Side-chain swaps in a nanobody against a bacterial CoA-binding domain

The starting design was a nanobody (VHH) of 117 residues, modelled against a bacterial CoA-binding domain-containing protein. Both chains are numbered sequentially, without an antibody numbering scheme.

Target sequence: MTNMRYLFEPQSIAVIGASYDTAKIGYKVLENIVLSSYLHKVYPINPRGGEILGLQVFKTLEDINEPIDLAFIVIPAKLVFDAVKRCAEKGVKIALIITSGFSEVGNI

Starting nanobody: QVQLQESGGGLVQPGGSLRLSCAASGSDISIYTVGWYRQAPGKQREPVAISYEDGSTAYAEPVKGRFTISRDNAQNKVYLQMNSLKPEDTAVYYCWLNERGSDKGSWGQGTQVTVSS

The nanobody met the target with both its loops and its framework. In CDR3, R100 and D103 formed salt bridges with target D21 and R48, while the backbone hydrogen-bonded to target R48 and E51. In CDR2, Y52 lay against target T22 and Y27 and hydrogen-bonded to target Y27 and E31. From the framework, P47 rested on the target's helical V34 and L35, and Y37 on its loop residues L53 and G54.

All structures and outcomes here were computed, not measured, with each effect on binding inferred from how a modelled interface was rated. Each mutant was built on the current lead, the best design up to that point, and compared with it.

1. W96H gave a predicted gain and became the current lead. This CDR3 tryptophan had hydrogen-bonded to target E51 and leaned on target L53; histidine kept only the hydrogen bond. Binder G101 gained a backbone hydrogen bond with target Y20, and lighter contacts shifted elsewhere. The smaller ring may have let the loop settle more comfortably.

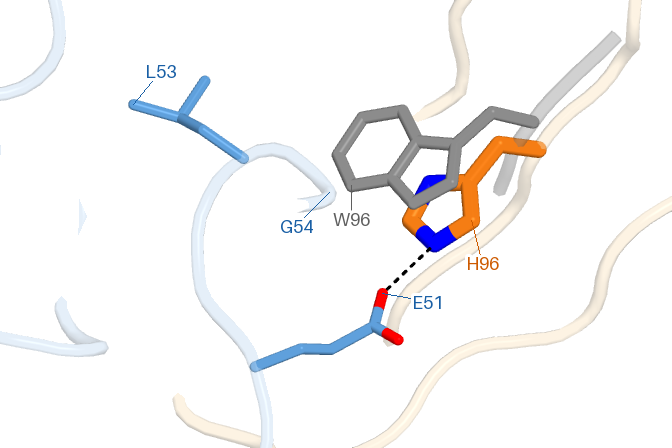
W96H beside target E51, L53 and G54, with the old side chain gray, the new one orange and the target's residues blue. Throughout, dashed lines are the polar contacts of just the one model drawn; a bond that most other predictions lack is treated as absent in the text.

2. I50L/G105E ranked lower and was dropped. In CDR2, leucine only grazed the target, much as isoleucine had. In CDR3, the new glutamate pressed against target E51, and binder D103 lost its backbone hydrogen bond with that residue. Repulsion between the carboxylates was the likelier cause, although the swaps were not separated.

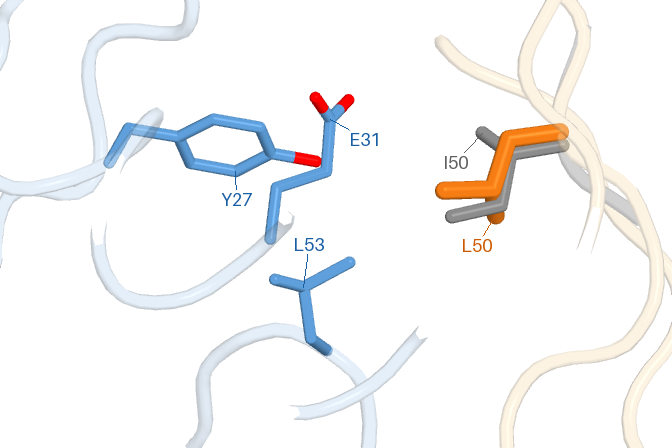
I50L with target Y27, E31 and L53.

3. Y52I/S102K produced a large predicted loss, and the lead stood. The model could not place this mutant reliably. Isoleucine lacked the ring and hydroxyl with which Y52 had engaged target T22, Y27 and E31, while lysine brought a positive charge to a CDR3 position near target R48. Either could have contributed.

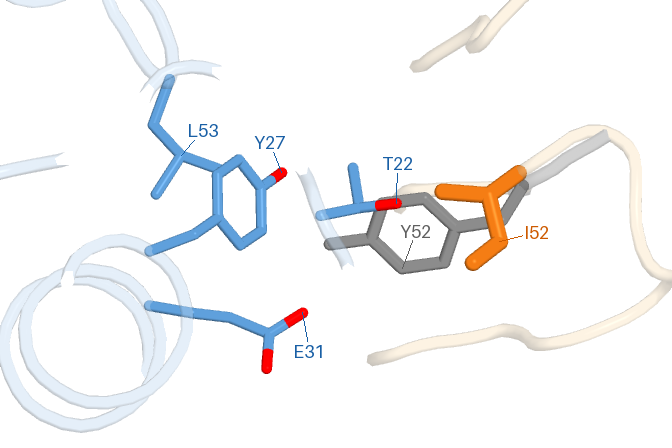
Y52I laid onto the earlier design's pose, with target T22, Y27, E31 and L53.

4. With D28T/A58K/G105A, predicted affinity rose sharply, and all three swaps were carried forward. In CDR2, A58 had scarcely reached target E31 and L35; lysine formed a salt bridge with the first and lay against the second. Its charged tip and hydrocarbon stem suited this pair of helix residues, making it the most plausible source of the gain. Position 28 in CDR1 stayed clear of the target, position 105 still only brushed target E51, and binder W107 gained contact with that glutamate.

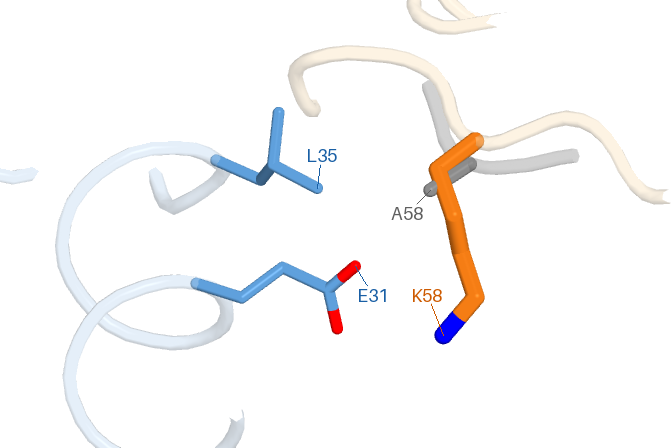
A58K with target E31 and L35.

5. D103N was far less likely to bind, by the model, and was discarded. The aspartate had rested against target Y20 and R48, formed a salt bridge with the latter and made a backbone hydrogen bond with target E51. With asparagine, no dependable complex emerged. Since the two side chains are nearly the same shape, the negative charge appeared to be what mattered.

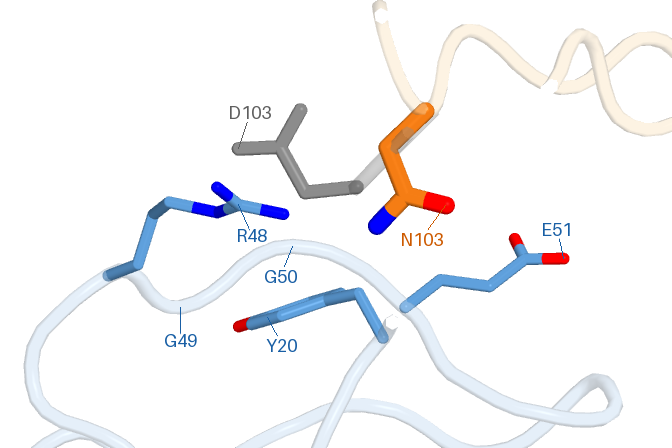
D103N laid onto the earlier design's pose, with target Y20, R48, G49, G50 and E51.

6. S102G ranked below the current lead and was not kept. The serine had made only glancing contact with target Y20, R48 and E51, yet its replacement cost neighbouring binder D103 its backbone hydrogen bond with target E51. Glycine's extra flexibility may have loosened this stretch of CDR3.

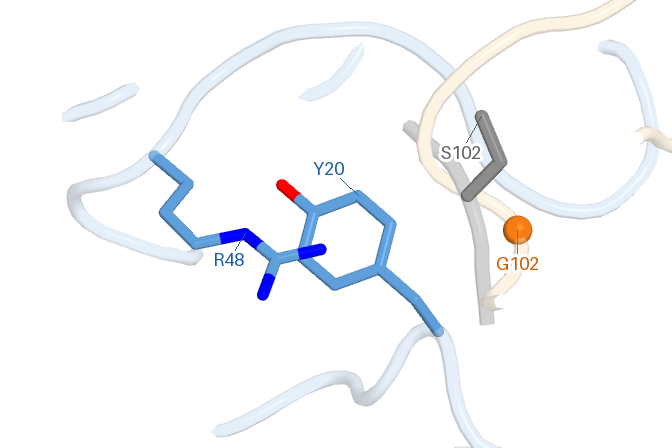
S102G with target Y20 and R48.

7. A105G left predicted affinity essentially unchanged, so alanine stayed. Both residues merely brushed target E51. This reversal suggested that G105A had added little to mutant 4, leaving A58K and D28T to account for that gain.

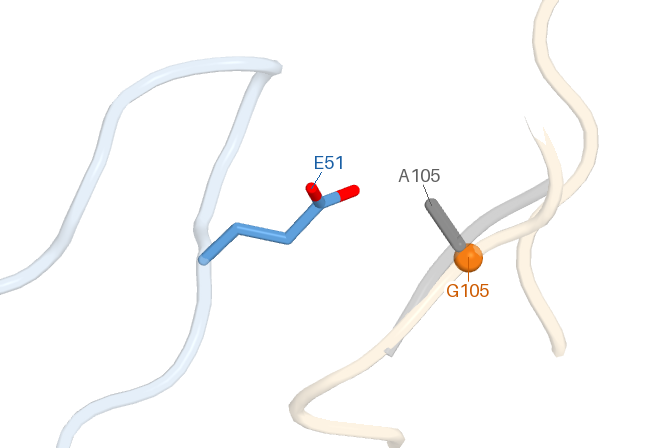
A105G beside target E51.

8. Y52N caused a steep fall in predicted affinity and was rejected. No reliable binding arrangement was found. Asparagine can form hydrogen bonds, but it presumably lacked the reach and broad surface that had let tyrosine cover target T22 and Y27 while bonding to target Y27 and E31. Losing the tyrosine was damaging even on its own.

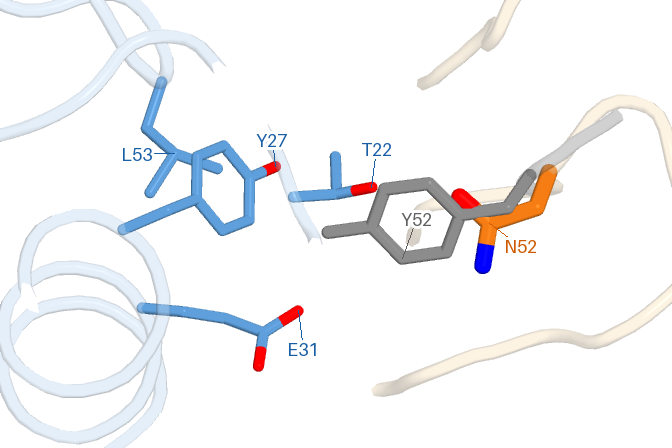
Y52N laid onto the earlier design's pose, with target T22, Y27, E31 and L53.

9. K58R ranked about level with the current lead, which retained lysine. Arginine preserved the salt bridge to target E31 and the contact with target L35, and added a hydrogen bond to target N32. Either long, positive side chain seemed to serve, and the extra bond brought no evident benefit.

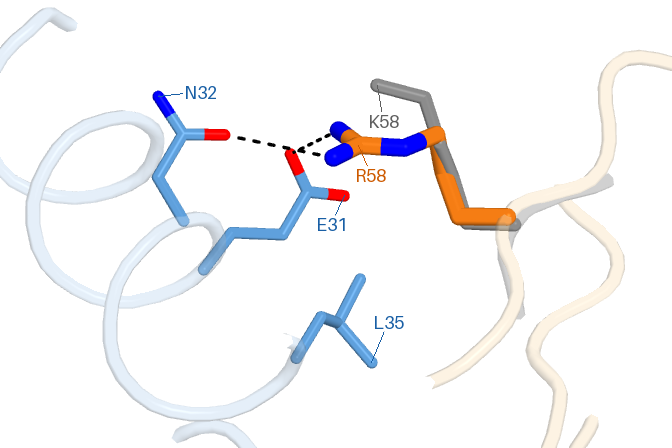
K58R with target E31, N32 and L35.

10. T33I/H96S was more likely to bind, by the model, and took over as the current lead. In CDR1, isoleucine just reached target T22, where threonine had made no lasting contact. Serine gave up histidine's hydrogen bond to target E51, but binder R45 now bonded to the backbone of target G54, and the backbone of binder A105 to target E51. A smaller residue at 96 may have allowed this closer fit, though neither swap was tested alone.

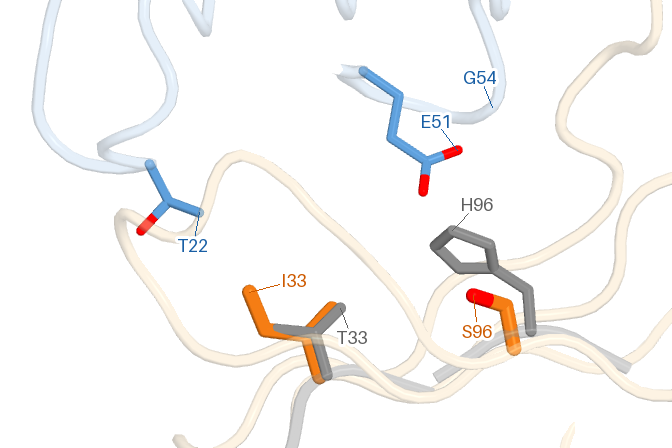
H96S and T33I with target T22, E51 and G54.

11. For K58R/R100Y the predicted loss was large, and neither swap was adopted. R58 maintained the contacts with target E31 and L35. Y100 touched target T22 but replaced the salt bridge to target D21 with a hydrogen bond, and binder G101 lost its backbone bond with target Y20. Because K58R had been neutral on the previous lead, suspicion fell mainly on R100Y.

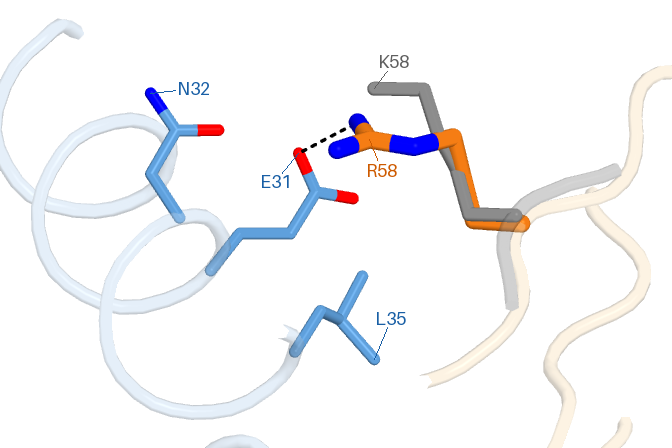
K58R with target E31, N32 and L35.

12. R100L lowered predicted affinity and was set aside. Leucine could not pair with target D21 and found no stable contact of its own. The backbone hydrogen bond between binder G101 and target Y20 disappeared again, suggesting that the arginine's salt bridge also held the adjacent backbone in place.

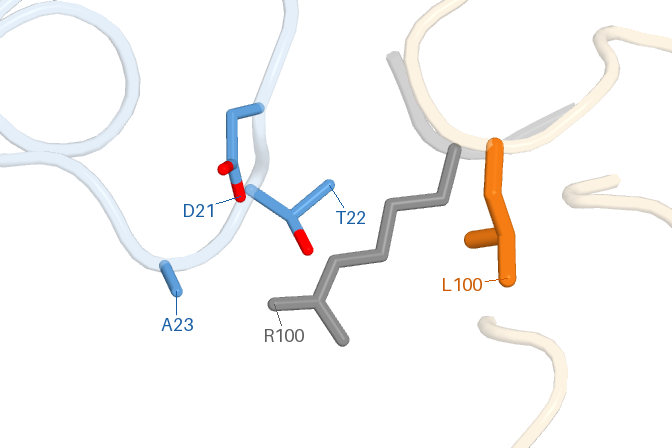
R100L with target D21, T22 and A23.

13. I50Y/Y52H/S102D ranked far lower, leaving the lead unchanged. The model settled on no credible complex. Histidine offered less reach than Y52 toward target Y27 and E31, tyrosine added bulk near target L53, and aspartate put a negative charge near target E51. Mutant 8 made the loss of Y52 a reasonable suspect, without clearing the other swaps.

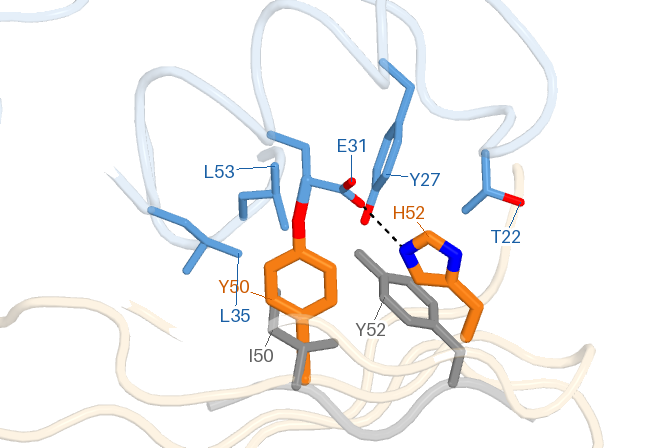
Y52H and I50Y with target T22, Y27, E31, L35 and L53.

14. I33R brought a large predicted loss and went no further. Isoleucine had only skimmed target T22, yet with arginine the nanobody could not be positioned with confidence. That faint contact did not explain the result. Since threonine had also been accommodated, the site may simply have lacked room for a long, charged side chain.

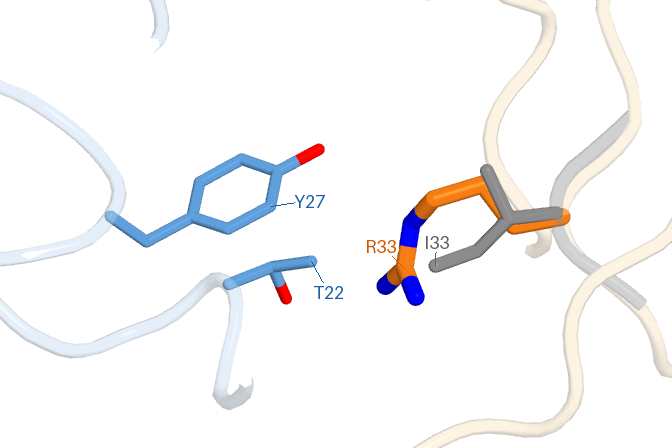
I33R laid onto the earlier design's pose, with target T22 and Y27.

15. K58N/D103W was much less likely to bind, by the model, and was abandoned. No trustworthy complex was obtained. The swaps removed the charges that had paired with target E31 and R48, and put a bulky ring beside target Y20. The result fitted the sensitivity of position 103 seen in mutant 5, but left the cost of K58N unknown.

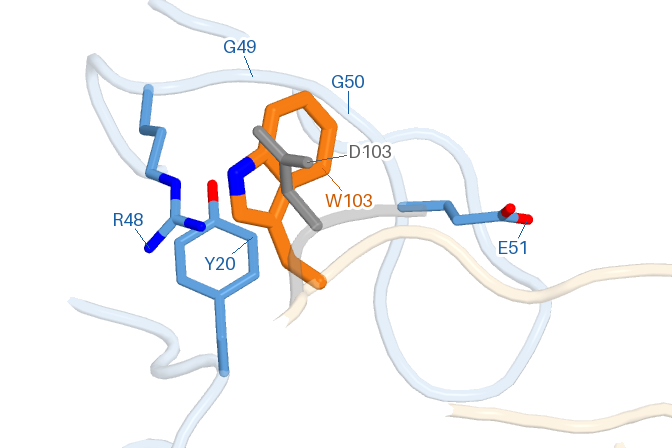
D103W laid onto the earlier design's pose, with target Y20, R48, G49, G50 and E51.

16. Predicted affinity fell steeply with I50T/Y59R/R100K, so the lead held. Threonine lost the faint contact with target L53, and R59 in CDR2 grazed target L35 as tyrosine had. Lysine, despite its charge, failed to reproduce the salt bridge to target D21. Binder Y52 also came away from target Y27, and binder A105 lost its backbone bond to target E51. The damage was widespread and could not be assigned to one swap.

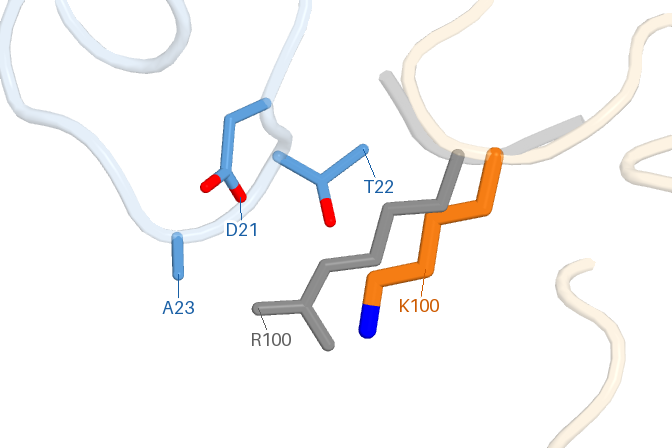
R100K with target D21, T22 and A23.

17. I50F/G101F ranked far below the current lead and was not retained. Both rings found contacts, F50 with target L35 and L53, and F101 with target D21. However, position 101 lost its backbone hydrogen bond with target Y20, though it kept the one to target R48, and binder R45 let go of target G54. The added bulk may have displaced hydrogen bonds worth more than the new packing.

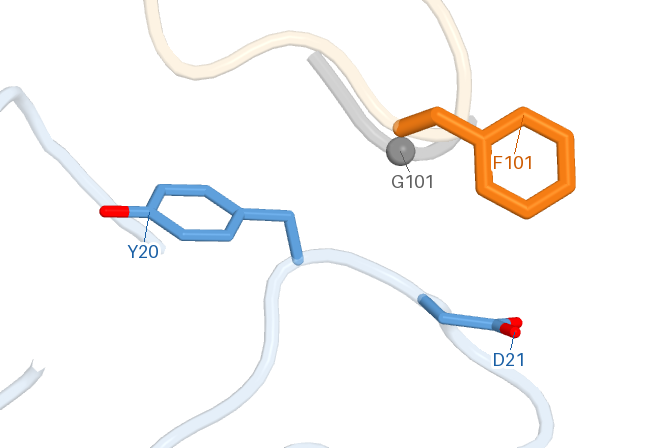
G101F with target Y20 and D21.

18. I50V/Y52R/G101Y showed a large predicted loss and was rejected. Its placement on the target was too uncertain to read new contacts. Valine trimmed a marginal residue near target L53, arginine replaced the ring that had covered target T22 and Y27, and tyrosine enlarged a glycine lying close to target Y20 and R48. The latter two swaps seemed likelier culprits, but none was isolated.

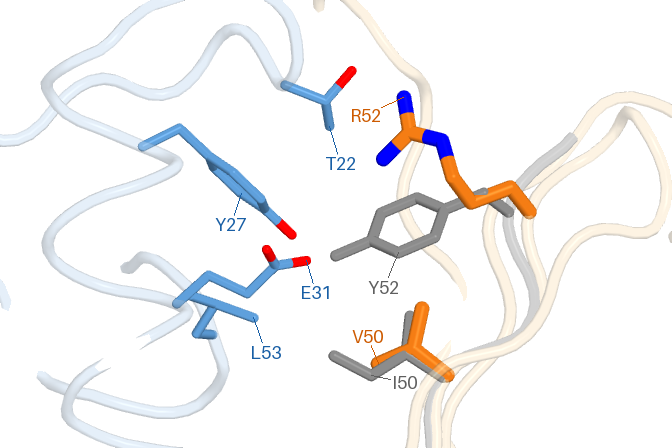
Y52R and I50V laid onto the earlier design's pose, with target T22, Y27, E31 and L53.

19. Y52S/R100K sharply reduced predicted affinity, and the lead remained. Serine made none of the tyrosine's contacts with target T22, Y27 and E31. Lysine only brushed target D21 and T22, again without a salt bridge, perhaps because it lacked arginine's reach and forked tip. Both changes probably contributed.

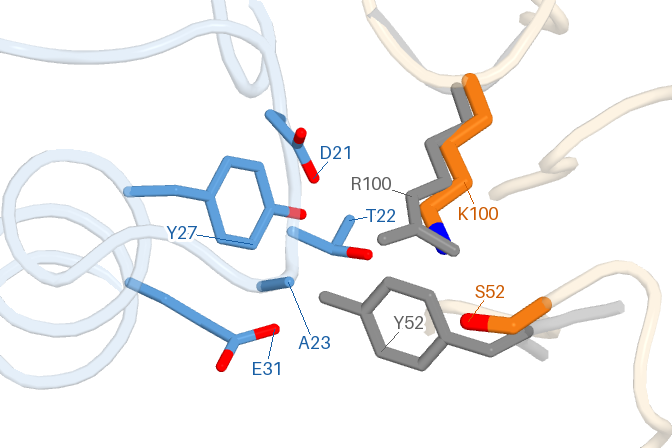
R100K and Y52S with target D21, T22, A23, Y27 and E31.

The best design overall was mutant 10, which differed from the start by D28T/T33I/A58K/H96S/G105A. It ranked far higher than the starting nanobody and had a confidently predicted interface, though whether it really binds is unknown.

Final nanobody: QVQLQESGGGLVQPGGSLRLSCAASGSTISIYIVGWYRQAPGKQREPVAISYEDGSTKYAEPVKGRFTISRDNAQNKVYLQMNSLKPEDTAVYYCSLNERGSDKASWGQGTQVTVSS

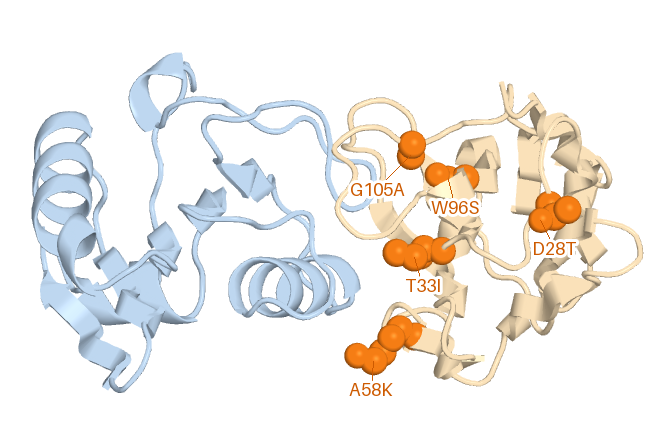
The whole final complex, with the target pale blue, the binder pale orange and the side chains that differ from the start shown as orange spheres.

For this target, the predictions favored a binder with well-placed charges: aspartate at 103 facing target R48, arginine at 100 facing target D21, and lysine or arginine at 58 lying across target L35 to reach target E31. They also favored tyrosine at 52, whose ring and hydroxyl engaged target T22, Y27 and E31. Around these, framework residues Y37, P47, A60 and W107 covered the surface formed by target V34, L35, L53 and G54, while binder R45 paired with target E51.

The favored CDR3 kept its backbone close to target Y20, R48 and E51, with glycine at 101, serine at 102, alanine or glycine at 105 and a residue smaller than tryptophan at 96. The predictions argued against replacing binder Y52, R100 or D103, even with chemically related residues, and against arginine at 33 or glycine at 102. More tentatively, because these came only in combinations, they disfavored large rings at 50 and 101 and an acidic side chain beside target E51.